Scientist: The target is a profilin from Pseudomonas, and the binder is an 82-residue minibinder with two helices joined by a loop.

Target sequence: MTIHIKKLSDLTVTSRKNTAINFHADTFTQLLLSNGIKERNMETWQDYVERLTSSGKVTQAAIVGLDGTIWAQSPELNISSDEISQILAGFKDDSILLATGIHINGVEYMHRRSYENQIQFKYQETGVHIAKTTTCIIIGTYIAGMEPIDTQAAISRAQELLLKAGY

Starting binder: SIEELEREEEEEIEELIEEWQKGFKKAERQLERELRKYPPSGGYEELKSEIMRDARRLFRKLLREAIEIIREEYRERMRRLQ

The two are predicted to dock like this:
């Protein structure tokens, strides 16, 4: 990777004695982010969510940090903070999910299966697949006419790739 | 005296290095926070390592240039004493 280097004058402040040379961390950081991101043609987390749903095997998706911060989500998924908290609590203690299920955008989904940091929920012919990594959870939905096994495979693949990348 | 200027030069360079290293640690934390906004294109740890390596390379280059500015200023002051 090649980074375009700015002149030292971008990082200095002229004093009366003309000998003050200061390091500006904010300017340095912006230089590296601007050049590094451009050279790598990096996707955003929103782009990642859109790729997950573009396959036709996931209707809507979200990536949520284990602290509850939404990194990205499909525009119409509309998960509330309370709904996120329920999901995260369920990975710590699934007895809550077995008793009440989860809600997404007000729709109640009942627990179907849990295994290996993944939880599946279903409501009629629709459902939700959720997988946990070391830093986040991956939420994927499917609707009637879709094969739940295809949604499971897509979410499992995303989980594996993020885990392998240190997420 | 020449000896006094040499002492002042080394003190100024040591202070520059210390202050710049503090600033670089701040920049590293900022970079890490901003890079979390991007999914991996081959791994988050791999991406982070590449950016941090480039950051260290650029930091060393700029620090050397800053030190040389100080050294050139002291060379001039020493020439004016002779």

Where is the site?

Colleague: All the structures and outcomes here are computed, and none is measured. The binder's helices lie across a largely hydrophobic surface that includes the target's Ile21, Phe23, Phe28, Leu32 and Leu33. Its loop reaches the target's Met42 to Trp45 stretch and C-terminal Tyr167. Each design is compared with the best so far, the reference, which at first is the starting binder.

Scientist: What does p.Glu50Gln do in the binder's second helix?

Colleague: The prediction is about level, so the reference stands. Glu50 forms a salt bridge with target Arg40. Glutamine gives up the charge but hydrogen-bonds to that arginine, and also touches target Met1 and bonds to its backbone. The neutral contacts may make up for the lost ion pair.

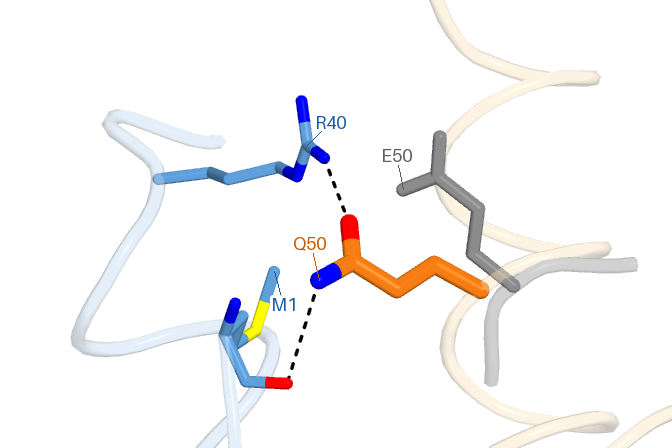
The p.Glu50Gln swap near target Met1 and Arg40, with the old binder laid onto the new pose, the old side chain gray, the new one orange and target residues blue. Throughout, dashed lines are the polar contacts of just the one model drawn; the text follows the consensus of the predictions, so the two can differ.

Scientist: And p.Leu31Ala, in the first helix?

Colleague: That design comes out behind in the prediction. Leu31 nestles against target Thr29, Leu32 and Leu33, and with alanine the binder cannot be placed reliably. A methyl group is probably too short to fill this hydrophobic patch, though there are no trustworthy new contacts to compare.

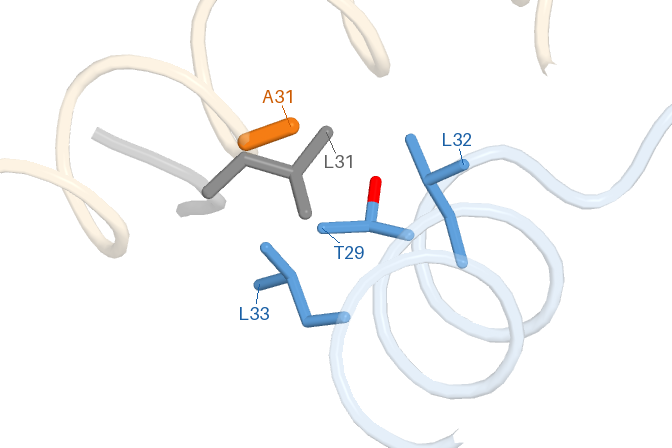
The p.Leu31Ala swap beside target Thr29, Leu32 and Leu33.

Scientist: How does p.Asp54Ile fare in the second helix?

Colleague: It is a predicted tie and is not kept. Aspartate rests against target Met1, whereas isoleucine meets target Ile3, and binder Glu50 takes over the contact with Met1. The hydrophobic pairing seems to redistribute contacts along the target's N-terminus without adding much.

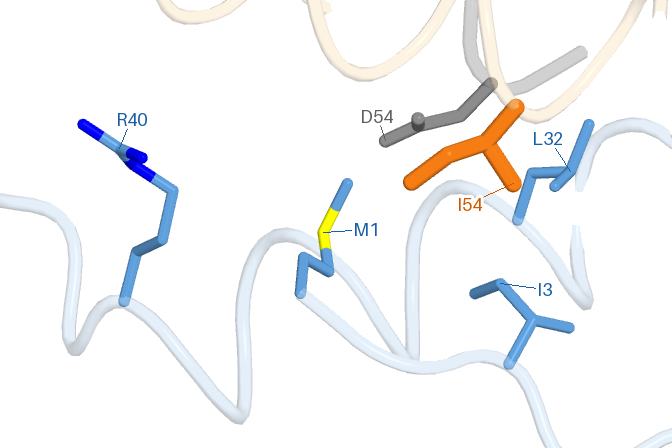
The p.Asp54Ile swap with target Met1, Ile3, Leu32 and Arg40.

Scientist: What about p.Leu16Phe in the first helix?

Colleague: A predicted loss. Leu16 leans on Ile21 in a target strand, and the phenylalanine design has no dependable placement on the target. Both side chains are hydrophobic, so I suspect shape: a broad, rigid ring may not fit where leucine does.

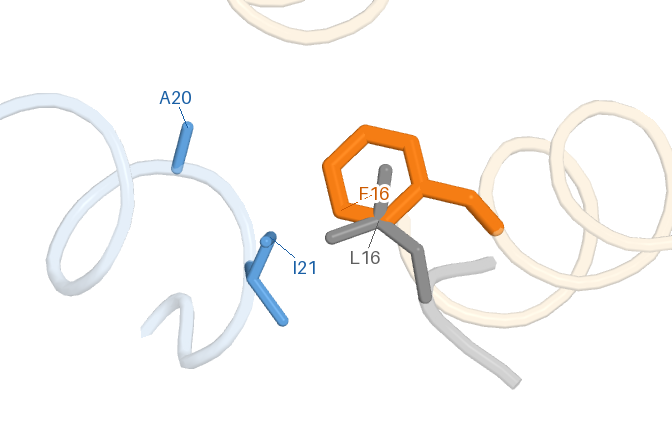
The p.Leu16Phe swap next to target Ala20 and Ile21.

Scientist: What happens with p.Leu47Ala, early in the second helix?

Colleague: The modelled interface improves greatly, and this design becomes the reference. Alanine touches target Arg40 and Met42, just as leucine does. The additions lie elsewhere: binder Leu35 reaches target Met42, and binder Ser41 meets target Glu43 and hydrogen-bonds to it. Removing leucine's branched bulk may let the nearby loop and helix settle against the target.

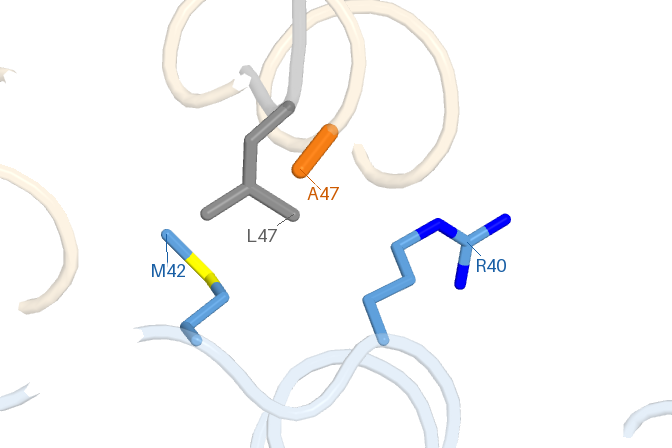
The p.Leu47Ala swap by target Arg40 and Met42, with the old binder superimposed on the new pose.

Scientist: With Ala47 in place, what does p.Pro40Asn do in the loop?

Colleague: It is predicted to bind worse. Pro40 sits among target Trp45, Leu162, Ala165 and Tyr167, while asparagine finds no lasting contact. The backbone hydrogen bonds from binder Arg36 and Lys37 to target Tyr167 and Trp45 also go. Proline probably both fills a nonpolar pocket and holds the loop in shape.

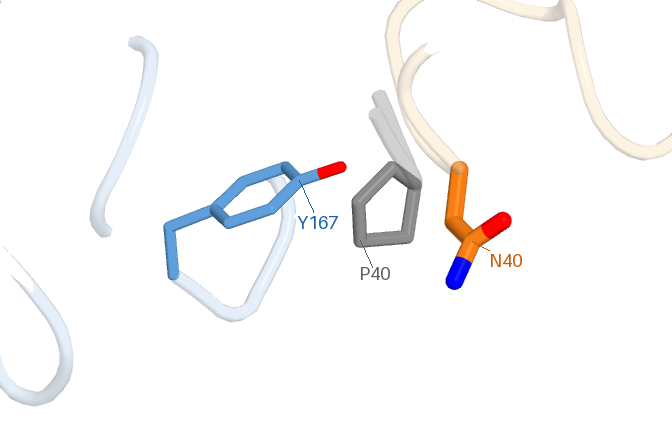
The p.Pro40Asn swap near target Tyr167, with the old binder superimposed on the new pose.

Scientist: And p.Leu58Ala, midway along the second helix?

Colleague: The prediction hardly moves, so leucine stays. It touches target Ile5 and Phe28, while alanine keeps only Phe28. Binder Phe59 loses its contact with that ring, and binder Lys26 gains a salt bridge to target Asp26. These changes may offset each other.

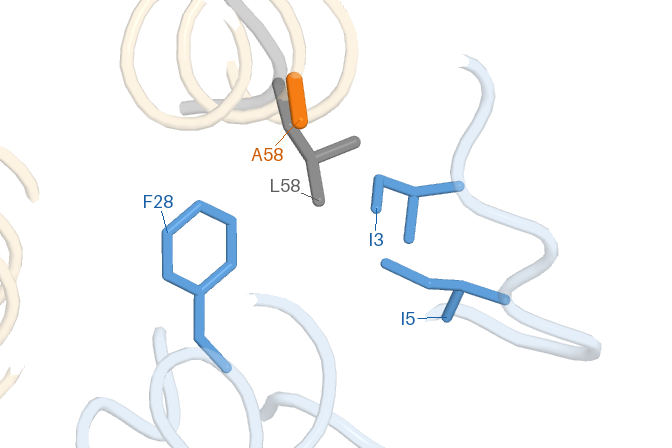
The p.Leu58Ala swap with target Ile3, Ile5 and Phe28.

Scientist: How does the first helix take p.Trp20Phe?

Colleague: The design is roughly even in the prediction and is not adopted. Phenylalanine still covers target Ile21, Asn22 and Phe23, but lacks tryptophan's contact with target Thr12 and its hydrogen bond to the Ile21 backbone. Binder Ile69 also leaves target Leu8. Aromatic cover of this strand seems to matter more than the hydrogen bond.

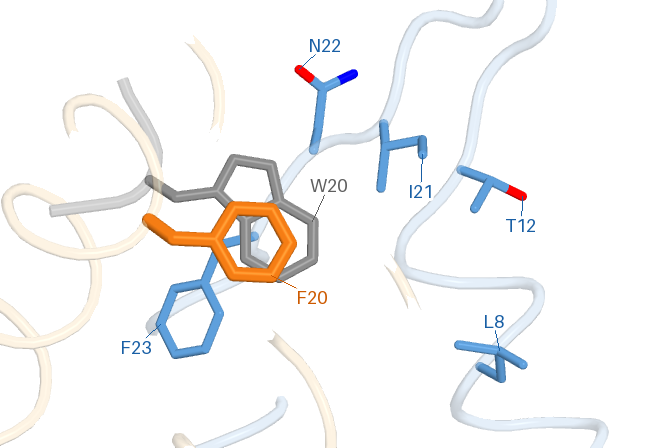
The p.Trp20Phe swap among target Leu8, Thr12, Ile21, Asn22 and Phe23.

Scientist: What of p.Glu34Ile, near the end of that helix?

Colleague: The modelled interface deteriorates. Either residue lies against target Leu33. Elsewhere, binder Ser41 loses its hydrogen bond to target Glu43 and binder Ile69 parts from target Leu8, although binder Tyr38 now touches Glu43. Isoleucine gains no new partner, and its branching near the backbone may disturb the helix end, but the local contacts do not settle the cause.

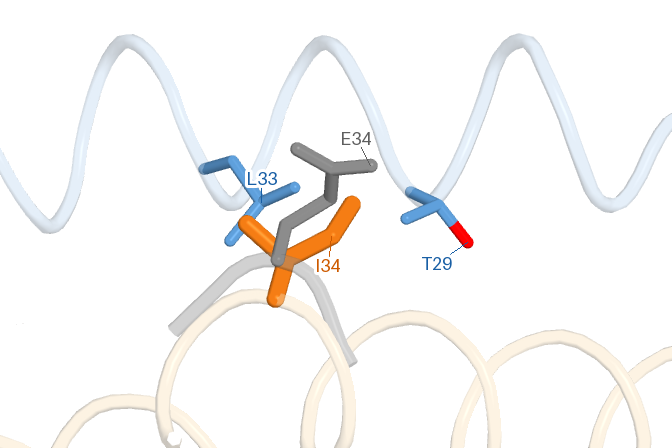
The p.Glu34Ile swap beside target Thr29 and Leu33.

Scientist: What does p.Tyr44Glu do at the start of the second helix?

Colleague: It falls behind the reference in the prediction. Glutamate keeps tyrosine's contact with target Met42 but brings a negative charge close to target Glu43. Binder Ser41 loses hold of Glu43, and binder Lys48 replaces Leu35 against Met42. Repulsion between the acids is a likely cause.

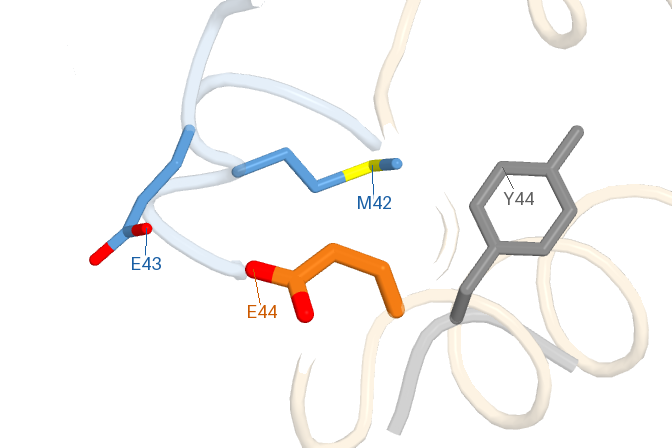
The p.Tyr44Glu swap with target Met42 and Glu43.

Scientist: And p.Ile51Trp, further along?

Colleague: That is a large predicted loss. Ile51 sits against target Gly36 and Arg40, and tryptophan spreads onto target Leu32, Leu33 and Ile37 as well. However, binder Ala27, Ala47 and Glu50 lose their packing with target Phe28, Met42 and Arg40, respectively. The big ring may act as a wedge, touching more while displacing its neighbours.

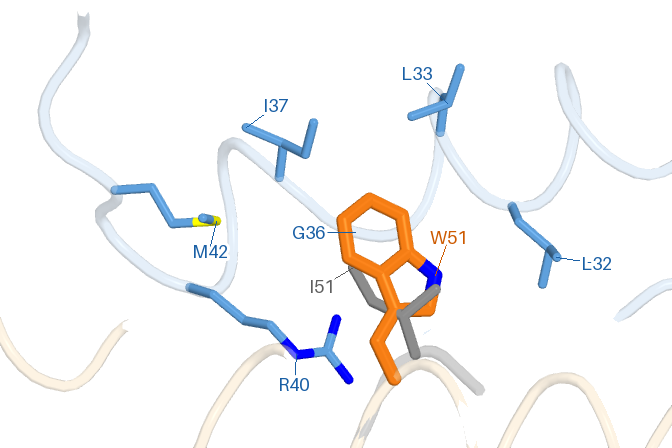
The p.Ile51Trp swap amid target Leu32, Leu33, Gly36, Ile37, Arg40 and Met42.

Scientist: Back in the first helix, how does p.Leu31Phe compare?

Colleague: The design is predicted to bind worse. Phenylalanine keeps target Leu32 and Leu33 but drops Thr29, which gains a hydrogen bond with the backbone of binder Ala27. Binder Leu35, Arg36 and Pro40 lose links to target Leu33, Tyr167 and Trp45, respectively. Since alanine also falls behind, this patch appears to suit leucine's size and shape.

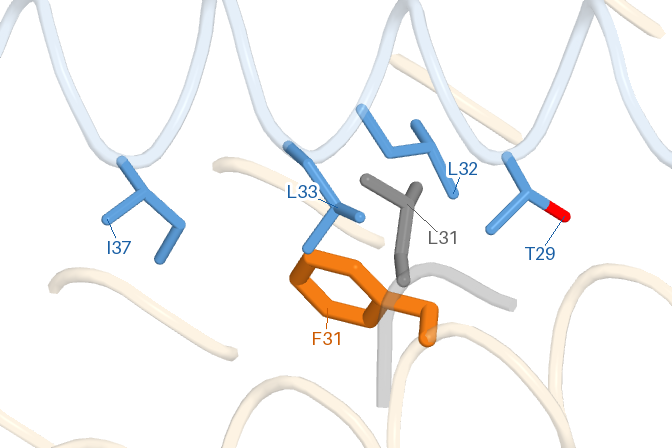
The p.Leu31Phe swap near target Thr29, Leu32, Leu33 and Ile37.

Scientist: What about p.Tyr44Gln?

Colleague: It comes out ahead in the prediction, so the reference now carries Gln44 along with Ala47. Glutamine keeps the contact with target Met42, adds target Glu43 and hydrogen-bonds to its backbone. Binder Ser41 reaches target Tyr48 and Arg51, and binder Arg36 settles against target Tyr167, though some packing is lost, including binder Leu35 against Met42. Glutamine is nearly the same shape as glutamate, which suggests that the advantage lies in a neutral hydrogen-bond donor beside the target's acid.

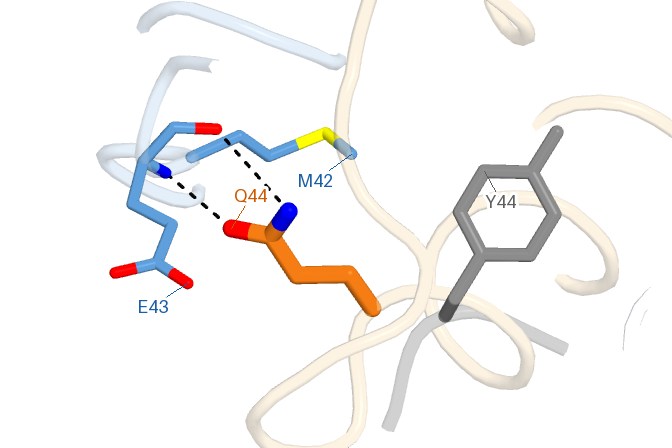
The p.Tyr44Gln swap with target Met42 and Glu43.

Scientist: How does p.Ala27Ile fare in the first helix?

Colleague: The modelled interface deteriorates sharply. Alanine lies close to target Ala25 and Phe28, and isoleucine adds target Phe23. Along the same helix, though, binder Lys26 leaves target Ala25, binder Gln30 loses its hydrogen bond to target Asp26, and binder Leu35 leaves target Leu33. The added bulk probably props the helix away from the surface.

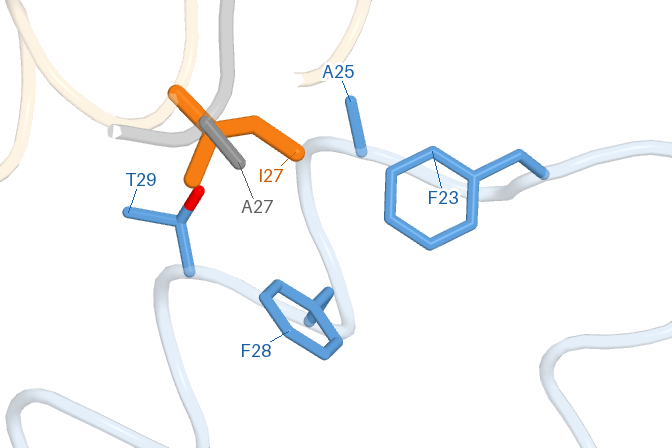
The p.Ala27Ile swap among target Phe23, Ala25, Phe28 and Thr29.

Scientist: What does p.Leu58Ala do now that the reference has Gln44?

Colleague: Again the prediction is essentially unchanged, and the swap is left out. Leucine and alanine both touch target Phe28, although binder Ala27 loses its contact with that ring. A similar answer in both backgrounds suggests that leucine's extra length contributes little here.

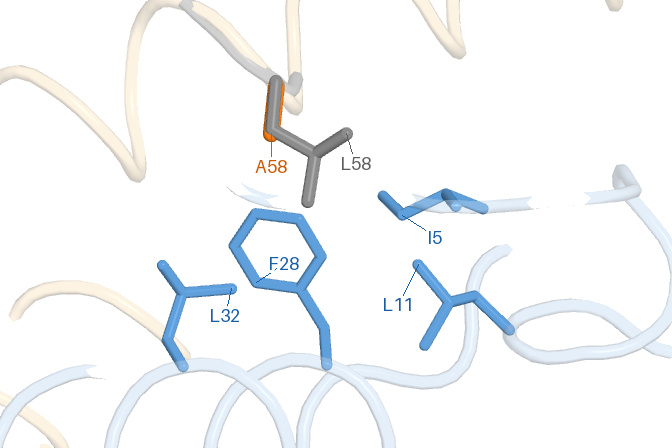
The p.Leu58Ala swap with target Ile5, Leu11, Phe28 and Leu32.

Scientist: And p.Arg36Gln, just before the loop?

Colleague: A predicted draw, so arginine remains. Arg36 hydrogen-bonds to the backbone of target Gly166, lies against target Tyr167 and bonds to it through its own backbone. Glutamine instead uses its backbone to bond with target Trp45. This end of the helix seems able to anchor in either arrangement.

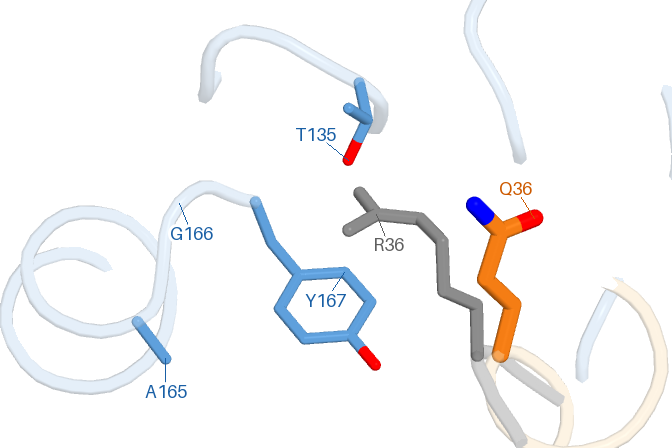
The p.Arg36Gln swap near target Thr135, Ala165, Gly166 and Tyr167.

Scientist: What happens with p.Ser49Arg in the second helix?

Colleague: There is no appreciable predicted change, and the reference holds. Neither serine nor arginine makes a persistent contact with the target, so the added length and charge presumably have nothing to act on.

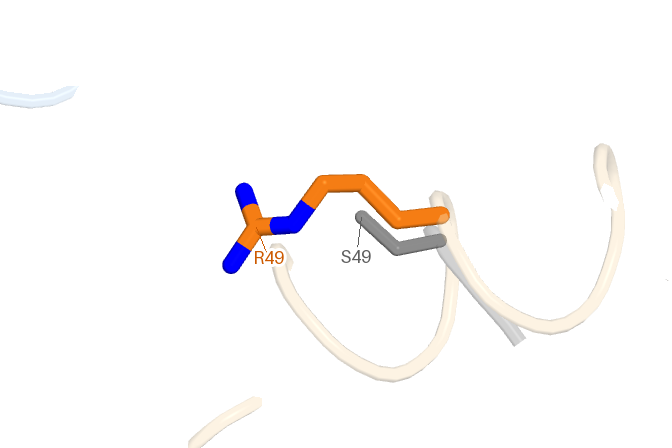
The p.Ser49Arg swap, with no target residue near enough to be drawn.

Scientist: And p.Ala47Gln?

Colleague: It is about level in the prediction, so alanine is retained. In this reference Ala47 only grazes target Arg40, while glutamine rests against it. The earlier gain therefore need not mean that smaller is always better: leucine's particular shape or chemistry may be the obstacle, although the background also differs now.

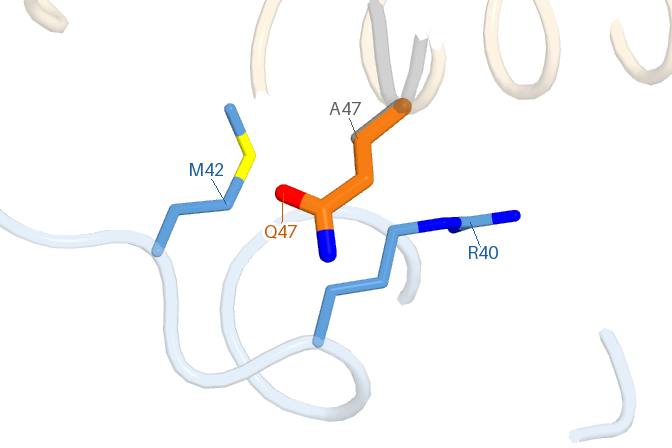
The p.Ala47Gln swap beside target Arg40 and Met42.

Scientist: Which design is best overall?

Colleague: The one carrying p.Tyr44Gln + p.Leu47Ala. It comes out far ahead of the starting binder in the prediction, and its interface is modelled with confidence.

Final sequence: SIEELEREEEEEIEELIEEWQKGFKKAERQLERELRKYPPSGGQEEAKSEIMRDARRLFRKLLREAIEIIREEYRERMRRLQ

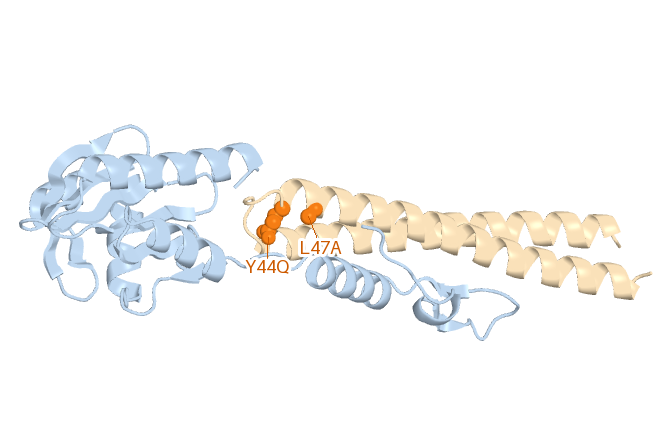
The whole final complex, with the target pale blue, the binder pale orange and the side chains changed by p.Tyr44Gln + p.Leu47Ala as orange spheres.

Scientist: So what does this target want from a binder?

Colleague: The predictions favor a closely fitted hydrophobic face. On the binder's first helix, that means Leu16 against target Ile21, an aromatic ring at position 20 over the same strand, a small Ala27 by target Phe28, and Leu31 against target Leu32 and Leu33. Binder Phe24, Phe59 and Leu62 also surround target Phe28, though no swap tests them.

Around the binder's loop, they favor Pro40 in the pocket by target Trp45 and Tyr167, a neutral glutamine at 44 beside target Glu43, and alanine or glutamine at 47, where leucine fares poorly. Binder positions 36, 49, 50, 54 and 58 tolerate the swaps tried, without predicted gain.

They disfavor extra bulk at binder positions 16, 27, 31 and 51, shrinking Leu31, asparagine at 40, isoleucine at 34 and an acid at 44. Judge a swap across the whole modelled interface, because a side chain can gain contacts while its neighbours lose theirs.